How do you get a small protein to hold an exposed strand edge, where the backbone needs hydrogen-bond partners and the neighboring methionines and phenylalanines need cover from water? That was the problem posed by this site on a DUF3010 family protein from Thaumasiovibrio. Every structure and every verdict on binding here came from computation, not measurement.

The target was: MKICAVEIKNHEAIVVLASMEQGMMAIHDCRVTAISIPVTHTSEDLEIFQTKFAKLMEDYQVENVVIGERISKGKLAAPGLSFKLEAAIQLITALNVNVLSFEDRKASLKRNPLKMKAKDVGLKPFQEDTFTTAFAFLNMK

The starting minibinder was: MLSREERLRRAYAAVRRVYRILKAAGMEDERIYRVIDRLAEAISRENPSIRVFFVETEEDRLAQ

The predicted pose of the binder on its target:
Amino acid sequence: MKICAVEIKNHEAIVVLASMEQGMMAIHDCRVTAISIPVTHTSEDLEIFQTKFAKLMEDYQVENVVIGERISKGKLAAPGLSFKLEAAIQLITALNVNVLSFEDRKASLKRNPLKMKAKDVGLKPFQEDTFTTAFAFLNMK
Amino acid sequence: MLSREERLRRAYAAVRRVYRILKAAGMEDERIYRVIDRLAEAISRENPSIRVFFVETEEDRLAQ
């Protein structure tokens, strides 16, 4: 199964393309590390973000997306923009979009600890959380 | 002619077979992983659009 893992931080969706087959995890080349939206954004900017994300998925033949959960309430809550970007992705009808809960991520990593770092597979340091989300999701079965 | 995807699938199956053989032979895990990592590197070099690594599954652990 080939997926796009996403961690939304501030005004960007940080992406990793990955697949798992026969116990081999593959990190695929991607032309971008993140898709962003202007800090001061309009509804048109959200549409552009959605279109760019959908185009990226189409170009790499990805149908399955996993988004890491963020805190939605309280002082540690992610910004409202984070959830606008999540919704924009979820509304792309061609995609199967899953949100990886904190609980499911924790359980998956406990069962199968990740022993590789993002840099070991050609990813940037800021993609570490997204790499971990991809690994946790692909190993839930 | 085999597609790129089919050649990768066969290479992945071969890596898993090597893992099982070395495990059954009683080789220490650290040495096994060094061999497996070299095989994964070779696959990555032949397929520059991906980077692959071996993941020991729960099934592999229970089979021990």

The binder laid a strand alongside the target's, its Ser49, Arg51, Phe53 and Val55 pairing backbone to backbone with target Asp29, Ile27, Met25 and Gly23. Its first helix covered target Glu21, Gln22 and Met24, and its last reached target Arg111 and Asn112. Each candidate was built on the best design so far, which I'll call the reference.

We begin with Ser49→Gly and Ile50→Val, which in the model appeared to leave binding about the same. Glycine kept the loop's backbone bond to target Asp29, which required no side chain, while valine rested against target Ala26 instead of His28. The last helix lost some contact, and the reference stayed.

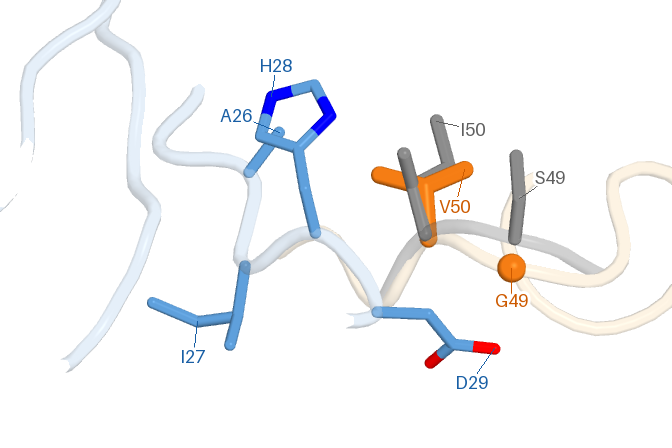
Ser49→Gly and Ile50→Val, with old side chains in gray, new in orange, and target Ala26 through Asp29 in blue. Here and below, any dashes link polar atoms that lie close in one sampled model; the discussion ignores those that don't recur across predictions.

For Ile50→Val with Val52→Ile, the prediction was greatly impaired binding. Both strand residues kept their target partners, His28 for position 50 and Met24 and Ala26 for position 52, although binder Tyr12 left target Gln22. Perhaps the extra carbon at 52 crowded a snug site, but the two effects could not be separated.

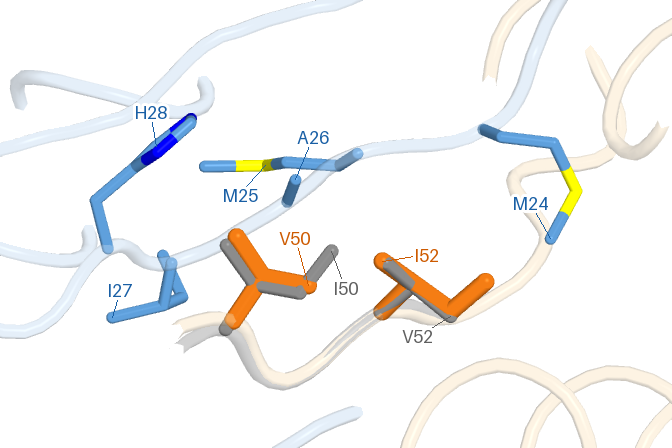
Ile50→Val and Val52→Ile along target Met24 through His28.

The candidate with Ser49→Asn and Phe54→Lys was expected to bind far less avidly than the reference. The model could not place it reliably, so there were no new contacts to read. Phe54 had lain against target Met24, and a charged lysine was plausibly poor cover for that greasy side chain, though the asparagine may also have mattered.

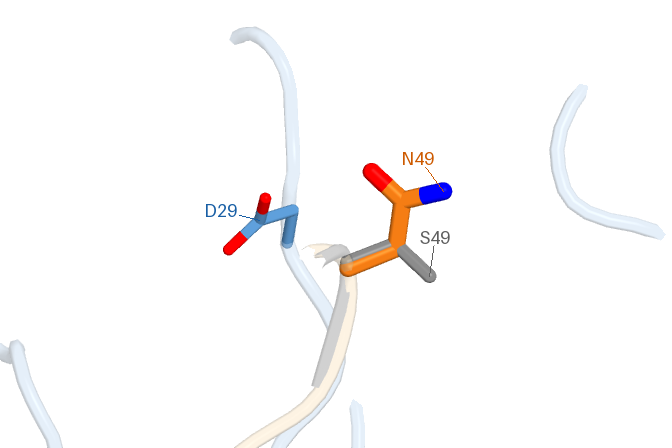
Ser49→Asn beside target Asp29.

Engineered into the reference, Val35→Ile and Arg51→Lys tightened predicted binding. On the strand, lysine did what arginine had done, bonding through its backbone to target Ile27 and leaning on Val121. Position 35, in the second helix, had no lasting target contact either way. Binder Arg9 gained a backbone hydrogen bond to target Gln22, while binder Glu58 left target Arg111. Neither substitution could be credited alone, and both entered the new reference.

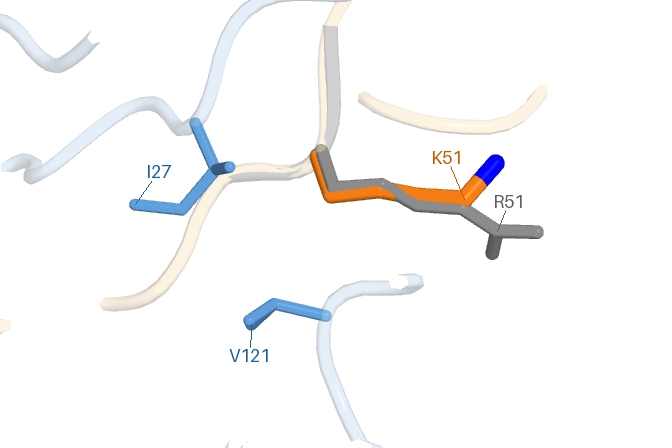
Arg51→Lys with target Ile27 and Val121.

Binding-wise, the candidate carrying Arg9→Tyr and Phe53→Leu was computed to be severely impaired, with no dependable placement on the target. Besides Arg9's bond to target Gln22, this pair disturbed the strand position that had nestled among target Met25, Met116, Val121, Phe131 and Phe135. Leucine, smaller and not aromatic, may have filled that hollow poorly.

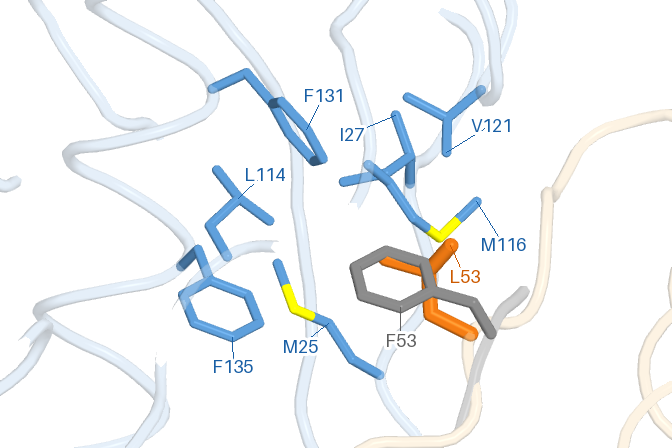
Phe53→Leu among target Met25, Met116, Val121, Phe131 and Phe135.

Modeled next was Ile50→Val alone, and it appeared to impair binding. Valine still touched target His28, but binder Arg9 lost its bond to target Gln22. One carbon less may have loosened the fit, although the same substitution had been tolerated beside Gly49, so context seemed to matter.

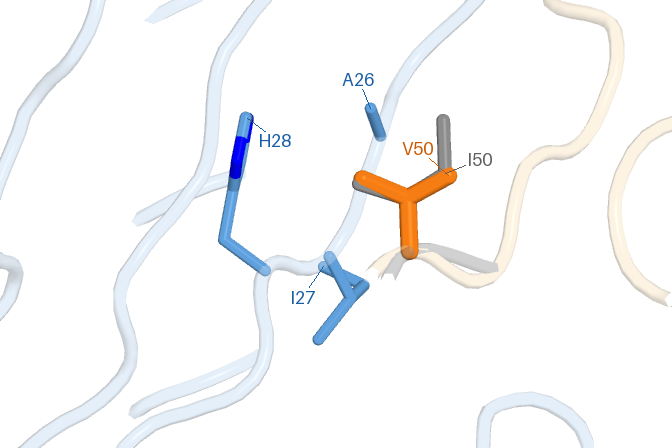
Ile50→Val beside target Ala26, Ile27 and His28.

For Ile50→Met, the model returned essentially unaltered binding. Methionine kept target His28 and reached Ala26 as well. A long, flexible nonpolar chain could apparently stand in for isoleucine, but the added contact brought no advantage, and Ile50 stayed.

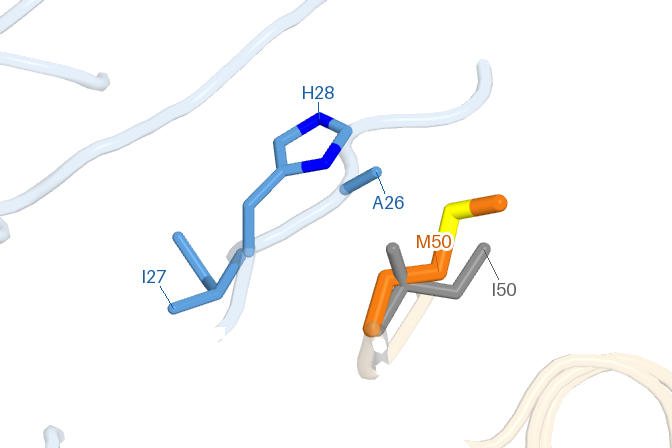
Ile50→Met beside target Ala26, Ile27 and His28.

With Arg9→Tyr alone, the binder was predicted to hold less avidly than the reference. This first-helix position traded its bond to target Gln22 for contact with Met24, and its neighbors shifted. Binder Tyr12 and Arg16 gained contacts with target Gln22, but Tyr12 left target Glu21, Ala13 left Gln22, and Val15 left Met24. Tyrosine also lacked the charge with which arginine had originally paired with Glu21, a plausible part of the cost.

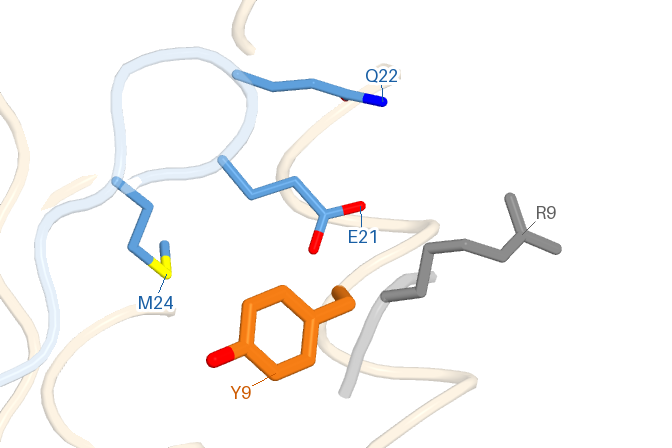
Arg9→Tyr near target Glu21, Gln22 and Met24.

Introduced into the last helix, Arg61→Phe roughly preserved computed binding. Arginine's hydrogen bond to target Asn112 disappeared, and the ring found no stable partner. Among other small shifts, binder Val55 picked up target Met25 and a backbone bond to Asn112, which may have compensated. The reference kept its arginine.

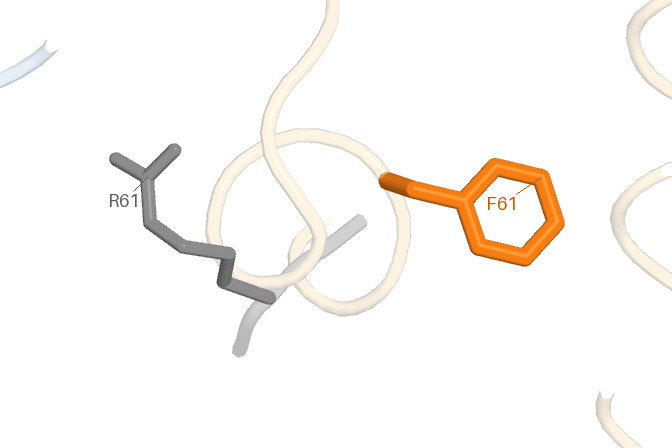
Arg61→Phe, with the old binder laid onto the new pose and no target residue near enough to draw.

In predicted binding, the candidate with Tyr33→Glu and Ile36→Val was improved, and it became the reference. Both positions sat in the second helix. Tyr33 had only grazed target Lys115, and neither new residue made steady contact. Binder Glu58 gained a backbone bond to target Asn112, while binder Ala13 lost its bond to target Gln22. Glutamate may have felt the lysine's charge from a distance, but the contacts did not settle the cause.

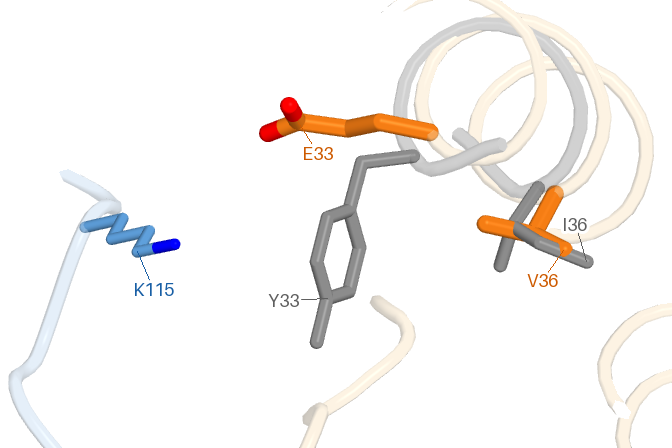
Tyr33→Glu and Ile36→Val with target Lys115.

When Arg4→Lys and Thr57→Ser were modeled, they appeared to leave binding much as it was. Position 4, in the first helix, stayed clear of the target. In the loop after the strand, threonine had rested on target Asn112, which serine, a methyl group smaller, merely brushed. Neither substitution was kept.

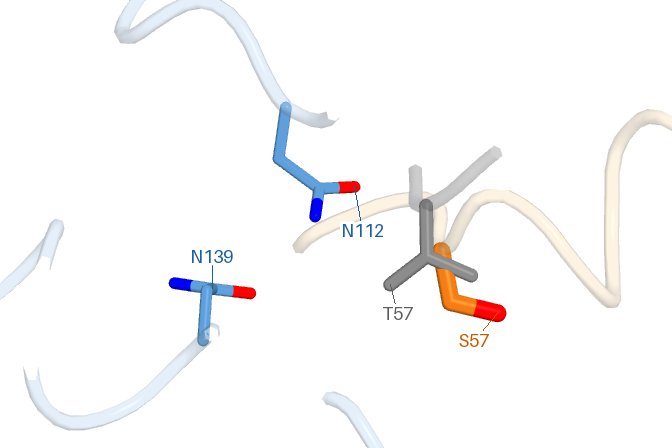
Thr57→Ser near target Asn112 and Asn139.

The model's answer for Val15→Ala with Thr57→Ser was impaired binding. Alanine in the first helix hardly reached target Met24, which valine had covered, and serine again only brushed target Asn112. Binder Arg16 lost its bond to the backbone of target Gln22, and binder Phe53 lost touch with target Leu114. Since the serine had just been tolerated, alanine was the likelier cause.

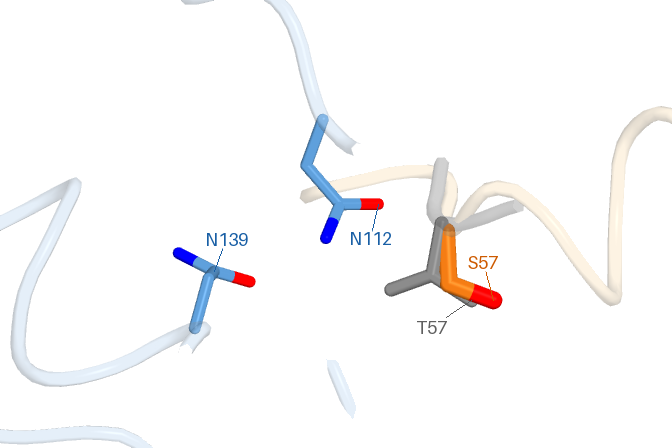
Thr57→Ser beside target Asn112 and Asn139.

The candidate combining Val15→Ala and Ile50→Val was expected to bind far less avidly than the reference. This time alanine still met target Met24, while position 50 kept target His28 but lost Ala26. Binder Arg9 and Arg16 both lost bonds to target Gln22, although Arg61 gained one to target Asn112. Trimming helix and strand together may have unsettled their shared grip.

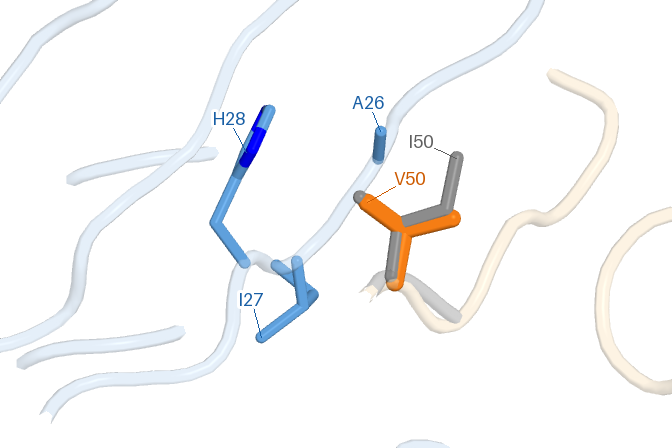
Ile50→Val facing target Ala26, Ile27 and His28.

Built into the reference, Val52→Leu and Glu58→Arg sharply loosened modeled binding. Leucine retained target Met24 and Ala26. In the last helix, glutamate had lain against target Arg111 and made a backbone bond to Asn112, whereas arginine only skimmed target Arg111 and Lys141. Binder Arg16 also lost its bond to target Gln22. Charge repulsion was one plausible cause, and crowding at 52 another.

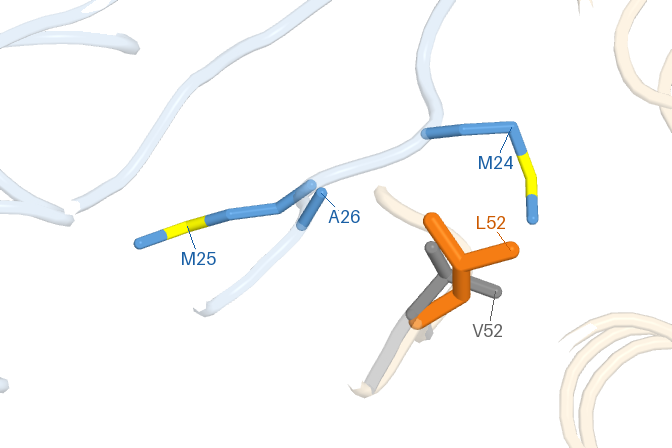
Val52→Leu against target Met24, Met25 and Ala26.

As for Asp29→Arg, in the binder's second helix, predicted binding was improved, and this candidate became the reference. Neither side chain held any steady contact with the target, so the contacts did not explain the gain. Reversing the charge might have altered long-range attraction or the binder's own stability.

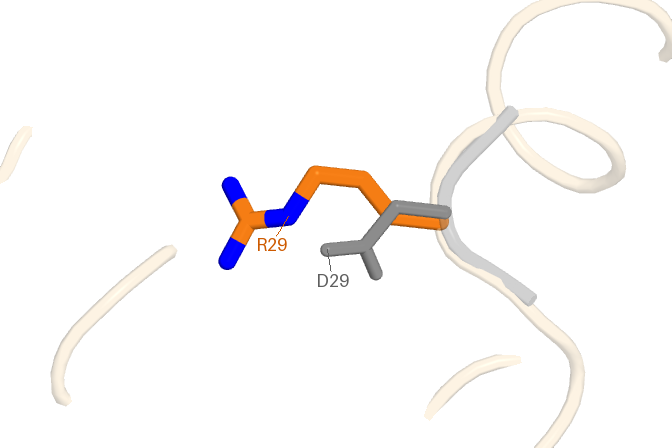
Binder Asp29→Arg, with no target residue near enough to draw.

Modeled together, Ile43→Gly and Phe53→Leu appeared to impair binding greatly, and no trustworthy arrangement emerged. Ile43 had only grazed target Met24, but glycine could have destabilized the second helix, while leucine again removed the ring from the target's hydrophobic hollow.

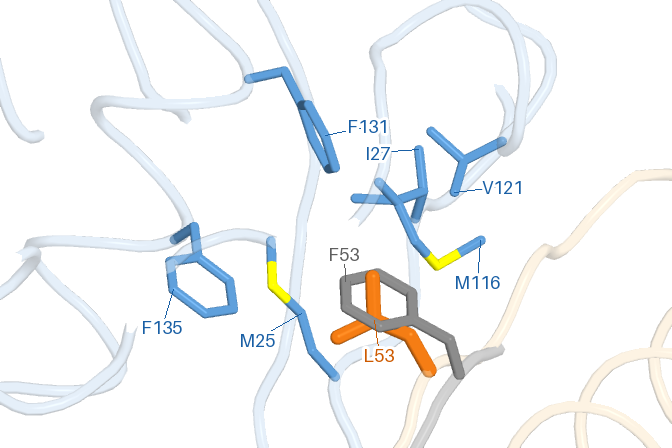
Phe53→Leu with target Met25, Ile27, Met116, Val121, Phe131 and Phe135.

The best design overall therefore carried Asp29→Arg, Tyr33→Glu, Val35→Ile, Ile36→Val and Arg51→Lys. It was predicted to bind far better than the start, with a confidently modeled interface.

Its sequence was: MLSREERLRRAYAAVRRVYRILKAAGMERERIERIVDRLAEAISRENPSIKVFFVETEEDRLAQ

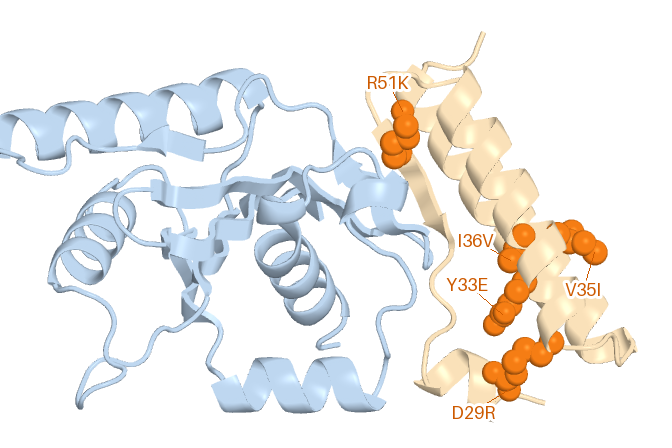
The final complex, with the target pale blue, the binder pale orange, and side chains that differ from the start as orange spheres.

So what did this target want? The predictions favored a binder strand paired through its backbone at positions 49, 51, 53 and 55, with an aromatic Phe53 in the hydrophobic hollow, a compact Val52, and isoleucine or methionine at 50. They favored nonpolar cover for target Met24 from binder Tyr12, Val15 and Phe54, along with binder Arg9 and Arg16 near target Glu21 and Gln22, and binder Glu58 near target Arg111.

They disfavored tyrosine at 9 and, in most settings, valine at 50. On the evidence of paired substitutions only, they also disfavored enlarging 52, shrinking 15 or 53, glycine at 43, and positive charge at 54 or 58. The predicted gains came with the hydrophobic interface residues left intact, a conservative exchange at 51, and adjustments to the second helix, largely out of the target's reach.